# Side-chain swaps in an antibody against a bacterial Fe-S cluster protector protein

The target, a bacterial Fe-S cluster protector protein: MAEVTCARCEKVGPALDHLPMAGARGTLVRSRICVPCWELWVEESKLLINHHGIEVADPQQRKRLYPIMAEFLKLPEL

The starting antibody Fv, heavy and light variable domains: VH: EVQLQQSGPELVKPGASVKISCKTSGYSFKDYDMYWVKQSLGKSLEWIGGNYPRLDMTTYKQFFKGKATLTVDKSSSTAYMELRSLTSEDSAVYYCARQFSIRVLLYDFWGQGTSVTVSS VL: DIVMTQSQKFMSTSVGDRVSVTCKSSQNVKNVVAWYQQKPGQSPKALIYSASKRHSGVPDHFTGSGSGTDFTLTISNVQSADLAEYFCQQLYSAPHTFGGGTKLEIK

Here is the predicted structure of the unmutated complex.
Amino acid sequence: MAEVTCARCEKVGPALDHLPMAGARGTLVRSRICVPCWELWVEESKLLINHHGIEVADPQQRKRLYPIMAEFLKLPEL
Amino acid sequence: EVQLQQSGPELVKPGASVKISCKTSGYSFKDYDMYWVKQSLGKSLEWIGGNYPRLDMTTYKQFFKGKATLTVDKSSSTAYMELRSLTSEDSAVYYCARQFSIRVLLYDFWGQGTSVTVSS
Amino acid sequence: DIVMTQSQKFMSTSVGDRVSVTCKSSQNVKNVVAWYQQKPGQSPKALIYSASKRHSGVPDHFTGSGSGTDFTLTISNVQSADLAEYFCQQLYSAPHTFGGGTKLEIK
């Protein structure tokens, strides 16, 4: 099982075994974020989406989550 | 410290429009959501909609689409609600309210309210 | 839209009593419920968030409980200053709907 030194929690942990999203953003997350911290973001994002009524099928609304994700995961913005 | 100061009472005729302001101080305006709530005399609180500066988004309850327009001016830390084509059913006290944080979901500070009276 | 129902519009009580204000949601809102107090002529004031957590400065005789669809605000040892209207709100999804309110009267 591959491991990463997680950018968010700063611990060595299990790496994601698939791209969690398309493109360079997915590659960045898989290379830098451990499974537990990714799961925390998945739960956080569900709350944000429901609370604000974000239509995730709309790319323009979906893009508005990316800066928040980068801040949450302590990743650079793309 | 945190204050939401709303504009004064409005007495207007049917068909007019009003624009209510909500000037904020004591916190970073761009980091927090702002919501608008209607309270008719002797009635419950009705959610109108919200501005979300961090998401650059605005949402409305369906009933208020076409009635209310919510805008923000980040440079003056002020939120606005315009109500158009007023009728007597729009007579109410209108509140702005700040959401505390994305992790603590609560309208923790409210403006003092703006009374709108539509008289015939 | 999620409907929040407070089945009692008015409640009468006496100083020192324990009273419970109930709120039911039409859908599961997890614990994402807040409670507010509104006195005549004033703006609502925050009491409870996350169904059971007291907001800063709220007296400990206010307690919140419940999850999913059934929520309760309990006021123990009622004081005359607790004469107000109480509203629940779900913040789980937009629109963030309020209950119809419960007016607490002191006999």

The site is mostly helical. One stretch of the target carries E44, L47, L48, N50, H51 and H52, a loop supplies G53 and I54, and another helical stretch runs from Q61 to F72. Antibody residues are always marked heavy or light and are numbered sequentially along each chain.

All structures and outcomes here are computed, and none has been checked by experiment. Each round makes one or more swaps in the template, the best design up to that point.

## Round 1: heavy D33E and light L91Y

What do heavy D33E and light L91Y do together? The pair is predicted to be strongly deleterious. In the template, heavy D33 hydrogen-bonds to target H52 and light L91 rests against target H51. The variant cannot be placed reliably, so crowding by the larger side chains is only a guess.

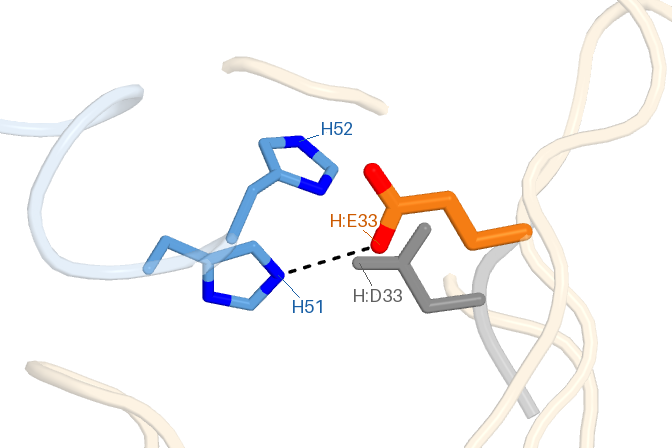
Heavy D33E beside target H51 and H52, with the old side chain in gray, the new in orange and the target's residues in blue. Dashes in these pictures mark polar contacts in a single prediction; the discussion ignores those that don't recur across predictions.

## Round 2: heavy L55H and light A94G

How does the design fare with heavy L55H and light A94G? It is predicted to bind worse. Heavy L55, in CDR-H2, nestles among target H52, I54, R64 and I68, whereas the more polar histidine lies against target K63, R64 and P67 in a shifted pose. Light G94 loses the backbone hydrogen bonds that alanine makes to target N50 and H51. Either swap could be responsible.

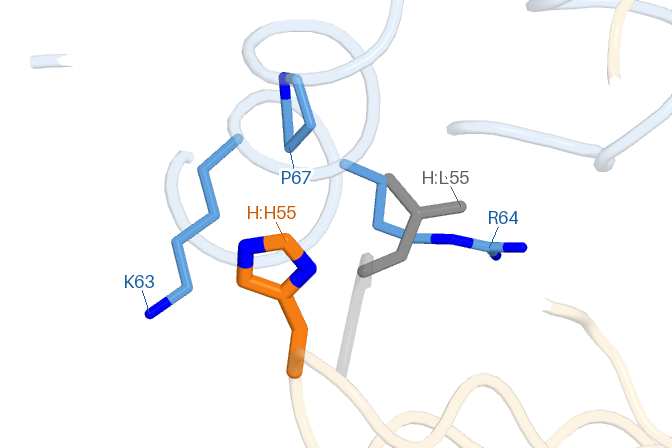
Heavy L55H with target K63, R64 and P67, the old binder overlaid on the new pose.

## Round 3: heavy Y35P and L105Y, light L91W and Y92F

What follows from combining heavy Y35P and L105Y with light L91W and Y92F? The predicted effect is severely deleterious. Heavy Y105 reaches target E44 and L47, and light F92 also meets L47. But hydrogen bonds to target H51 vanish at heavy 35, light 91 and light 92, as does the one from light 92 to target N50. The new contacts probably cannot repay that loss.

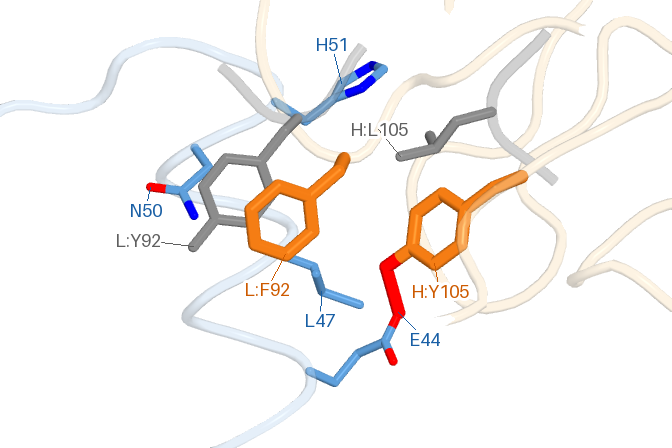
Heavy L105Y and light Y92F near target E44, L47, N50 and H51.

## Round 4: heavy D33Y, R54T, L55W and D56Q

Suppose heavy D33Y, R54T, L55W and D56Q arrive together: what then? This variant is predicted to bind far worse. The swaps remove the charges behind two template salt bridges, heavy R54 to target E71 and heavy D56 to target R64, and add bulk near target H52. No dependable pose emerges to show which change matters.

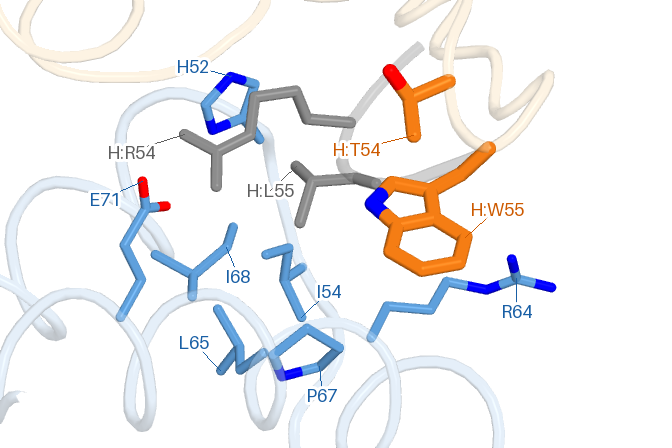
Heavy L55W and R54T among target H52, I54, R64, I68 and E71, the variant overlaid on the earlier pose.

## Round 5: heavy Y35W

What is the effect of heavy Y35W alone? The swap is predicted to be deleterious. The CDR-H1 tyrosine hydrogen-bonds to target H51, while tryptophan only grazes target H52. Heavy D33 and Y52 move from target H52 to R64, suggesting that the larger ring pushes the antibody out of register.

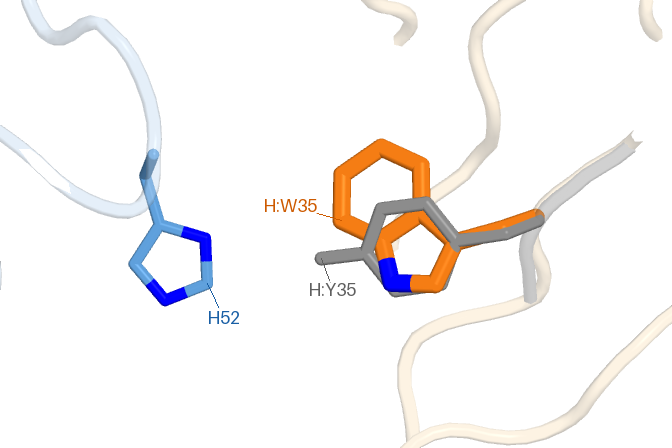
Heavy Y35W near target H52, the old binder superposed on the new pose.

## Round 6: light H96D

And light H96D, in CDR-L3? Predicted binding is much worse. Light H96 lies against target H51 and hydrogen-bonds to both its side chain and its backbone. Aspartate keeps a hydrogen bond but loses the backbone link and the packing, so polarity alone seems a poor substitute for the ring.

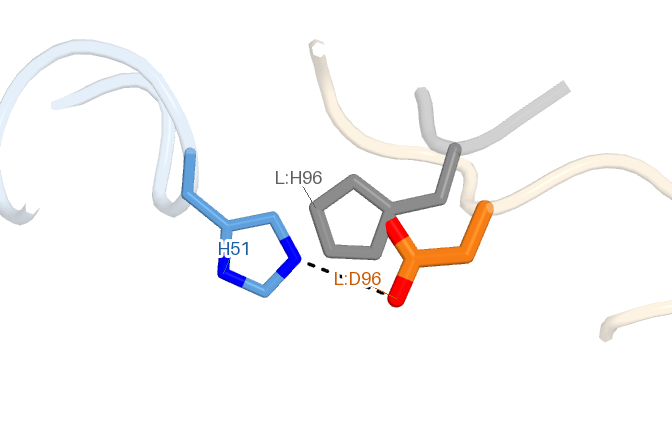
Light H96D next to target H51.

## Round 7: heavy Y52I, D56Y and T59R, light H96K

Where do heavy Y52I, D56Y and T59R lead when joined by light H96K? The set is predicted to be highly deleterious. It removes the heavy Y52 ring from beside target H52, the light H96 ring from beside target H51, and the acid paired with target R64. The resulting pose is too uncertain to apportion blame.

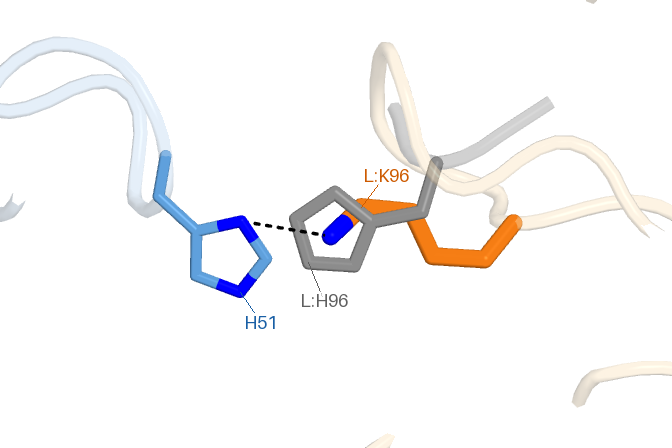
Light H96K next to target H51.

## Round 8: heavy Y35F and R103F

How do two phenylalanines, heavy Y35F and R103F, compare with the template? They are predicted to be beneficial, and the variant becomes the new template. Heavy F35, lacking a hydroxyl, gives up the hydrogen bond to target H51. In CDR-H3, heavy 103 trades its salt bridge with target E44 for packing against E44, I68, E71 and F72. Covering that partly hydrophobic patch is a plausible source of the gain, though neither swap is tested alone.

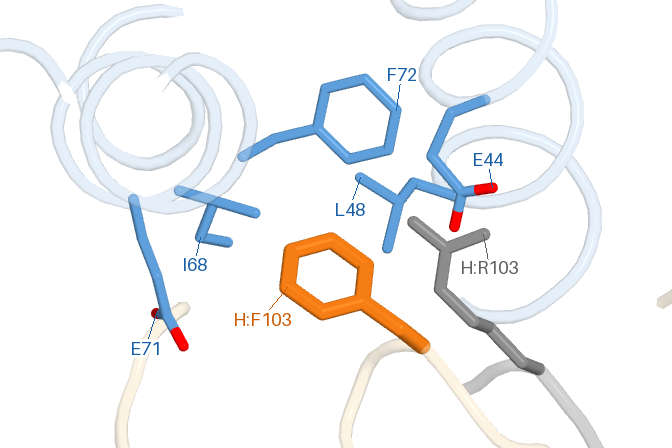
Heavy R103F among target E44, L48, I68, E71 and F72.

## Round 9: heavy Y52R and L105I

What happens with heavy Y52R and L105I? The design is predicted to bind far worse. In the template, heavy Y52 leans on target H52, and heavy L105 on target L47 and H51. A flexible cation and a beta-branched side chain may fit these places poorly, but there is no trustworthy pose to check.

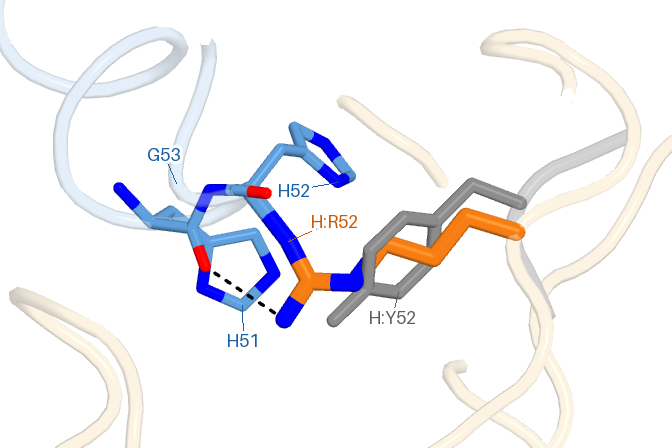
Heavy Y52R near target H51, H52 and G53.

## Round 10: heavy D33S

What does heavy D33S do by itself? It is predicted to be sharply deleterious. Serine loses the hydrogen bond to target H52, and heavy M57 comes away from target I54 and Q61. Aspartate's reach and negative charge may both help hold the histidine, and with it the neighbouring contacts.

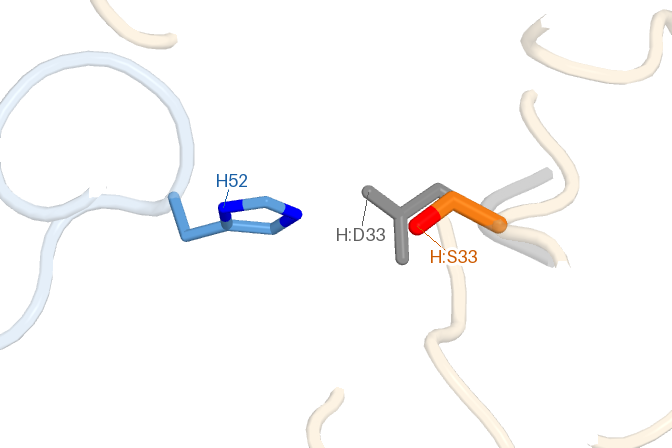
Heavy D33S beside target H52.

## Round 11: heavy L105F

What comes of heavy L105F, in CDR-H3? The variant is predicted to bind better and takes over as the template. Phenylalanine keeps leucine's contacts with target L47 and H51 and adds L48, although heavy I102 loses touch with target L48 and H52. The broad, nonpolar ring probably covers this face of the helix more fully.

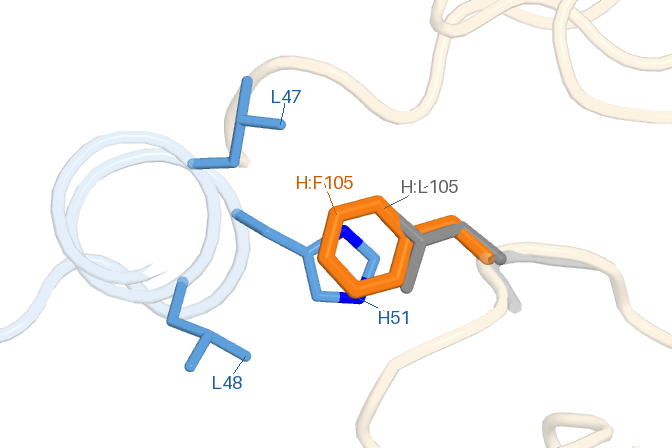
Heavy L105F against target L47, L48 and H51.

## Round 12: heavy F35Y, D56G and D108S, light Y92N

What is the net effect of heavy F35Y, D56G and D108S with light Y92N? It is predicted to be beneficial, and all four enter the template. Heavy Y35 returns, restoring its hydrogen bond to target H51. Heavy G56 forfeits the salt bridge with target R64, while heavy 108 has no stable target contact before or after.

Light N92 keeps the backbone hydrogen bond to target H51 but drops tyrosine's contacts with target L47 and N50, and light K30 now meets L47. No single swap can take the credit, but the lost contacts appear dispensable in this combination.

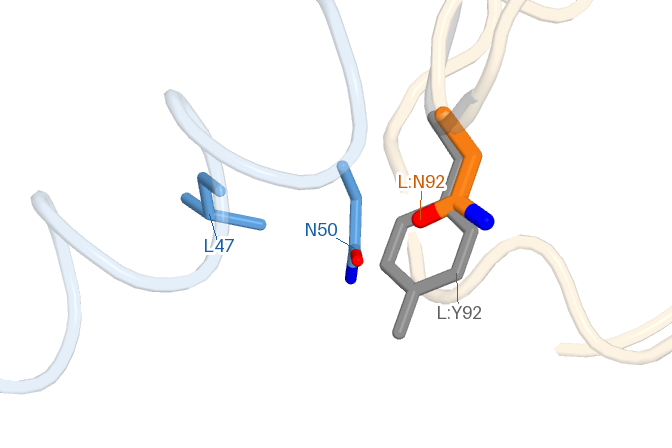
Light Y92N near target L47 and N50.

## Round 13: heavy Y52R, I102P and F103Y, light L91Q

How does the template respond to heavy Y52R, I102P and F103Y plus light L91Q? It is predicted to bind much worse. Heavy R52 adds hydrogen bonds to target H52, and light Q91 keeps leucine's contacts with target H51. However, heavy P102 leaves target L48 and I68, and heavy Y103 merely skims target E44 and E71. Heavy D33 and Y35 also lose their hydrogen bonds to the histidines. These losses probably outweigh the additions.

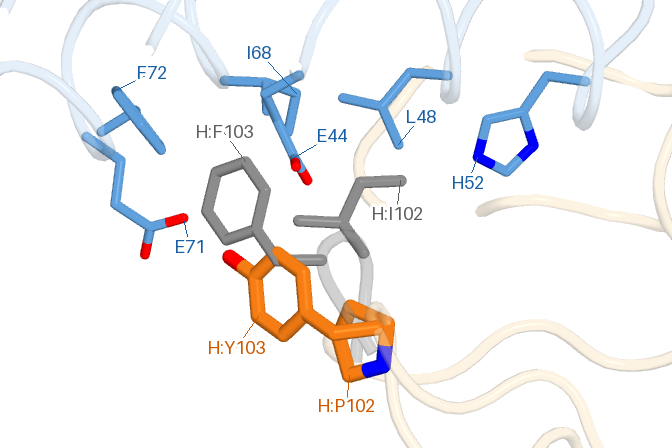
Heavy F103Y and I102P near target E44, L48, H52, I68, E71 and F72.

## Round 14: heavy D33N and L55S

What about heavy D33N paired with L55S? A strongly deleterious effect is predicted. Heavy N33 still hydrogen-bonds to target H52, though without a charge. Heavy S55 touches only target R64, giving up H52, I54 and I68. Lost hydrophobic packing may explain the result, but the missing charge could also contribute.

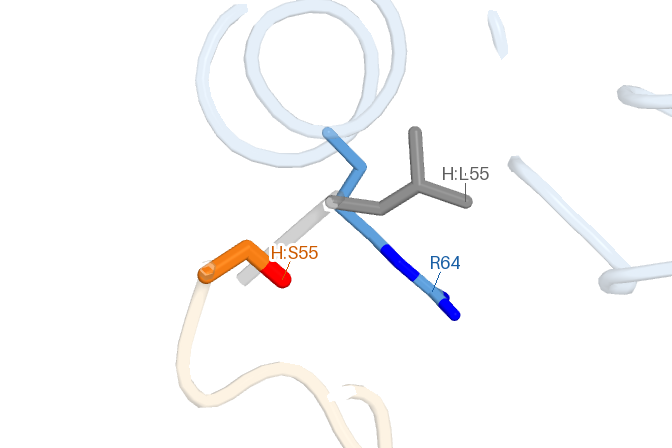
Heavy L55S beside target R64, the old binder overlaid on the new pose.

## Round 15: heavy T59N

How much difference does heavy T59N make? It is predicted to be neutral, so the template keeps threonine. This CDR-H2 residue goes from brushing target H52 to hydrogen-bonding with its backbone. The new bond may do little more than replace one to water.

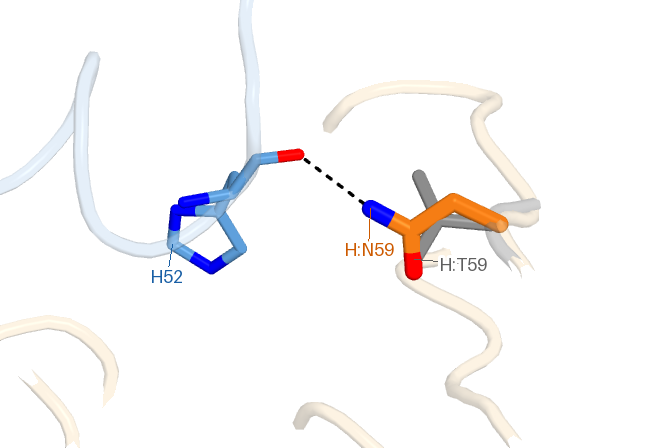
Heavy T59N near target H52.

## Round 16: heavy L55V

What does the shorter side chain of heavy L55V bring? The variant is predicted to bind worse. Leucine's contacts with target H52, I54, R64 and I68 give way to a glancing touch on target Q60. Valine is hydrophobic too, so the position seems to need leucine's length and shape as well.

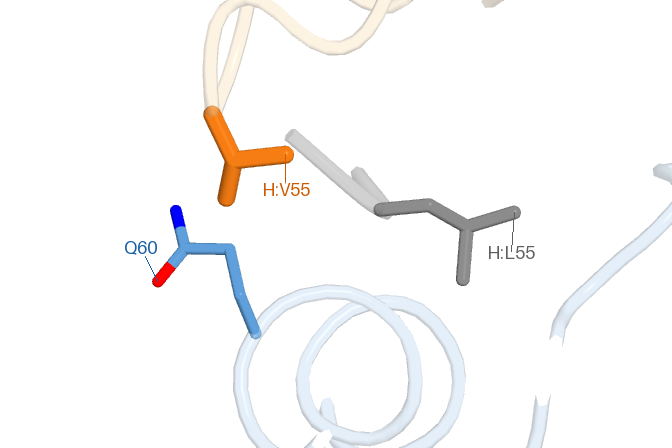
Heavy L55V near target Q60, the old binder superposed on the new pose.

## Round 17: light L91H

How does light L91H fare in CDR-L3? The swap is predicted to be deleterious. Like leucine, histidine packs against target H51 and hydrogen-bonds to it through the backbone, so its own contacts do not explain the result. Nearby, heavy Q99 loses its hydrogen bond to target H51, hinting at a disturbed pocket.

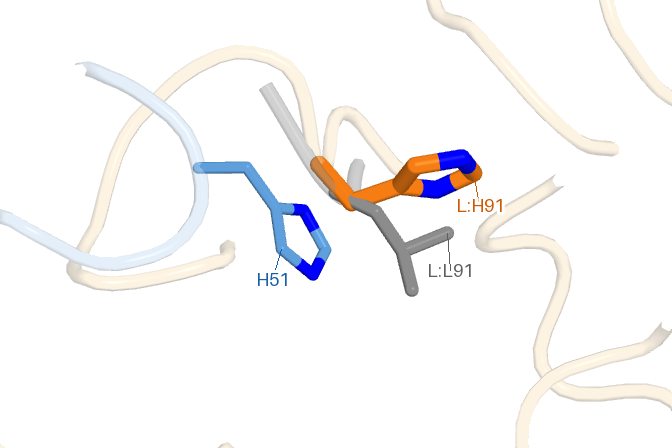
Light L91H against target H51.

## The final design and what the target wants

The best design overall is the template from round 12: VH: EVQLQQSGPELVKPGASVKISCKTSGYSFKDYDMYWVKQSLGKSLEWIGGNYPRLGMTTYKQFFKGKATLTVDKSSSTAYMELRSLTSEDSAVYYCARQFSIFVFLYSFWGQGTSVTVSS VL: DIVMTQSQKFMSTSVGDRVSVTCKSSQNVKNVVAWYQQKPGQSPKALIYSASKRHSGVPDHFTGSGSGTDFTLTISNVQSADLAEYFCQQLNSAPHTFGGGTKLEIK

It differs from the start by heavy D56G, R103F, L105F and D108S and light Y92N. It is predicted to bind far better, and its interface is modelled with confidence.

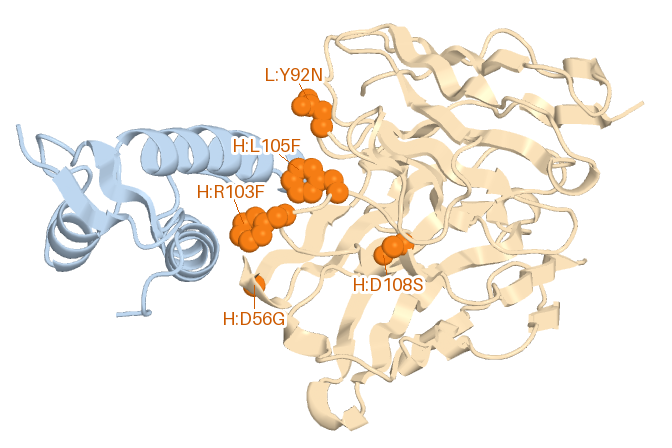
The whole final complex, target in pale blue and binder in pale orange, with side chains that differ from the start as orange spheres.

The predictions favor a close-fitting pocket around the target's two histidines. Target H51 is held by hydrogen bonds from heavy Y35 and Q99, the ring of light H96, and the backbones of light L91 and N92. Target H52 is met by the acid of heavy D33 and the ring of heavy Y52. Single swaps support keeping aspartate at heavy 33, leucine at light 91 and histidine at light 96, and avoiding tryptophan at heavy 35.

Around that pocket, they favor well-shaped hydrophobic side chains: leucine at heavy 55 against target I54 and I68, and phenylalanine at heavy 105 over target L47 and L48. Heavy F103 against target I68 and F72, with heavy I102 beside it, fits the same pattern, though the evidence comes only from combined swaps.

The salt bridges to target E44 and R64 appear expendable, while the one from heavy R54 to target E71 remains but is never tested alone. Above all, the predictions argue against crowding the histidine pocket, stripping its polar partners or shortening heavy 55, and an added hydrogen bond is no promise of a better design.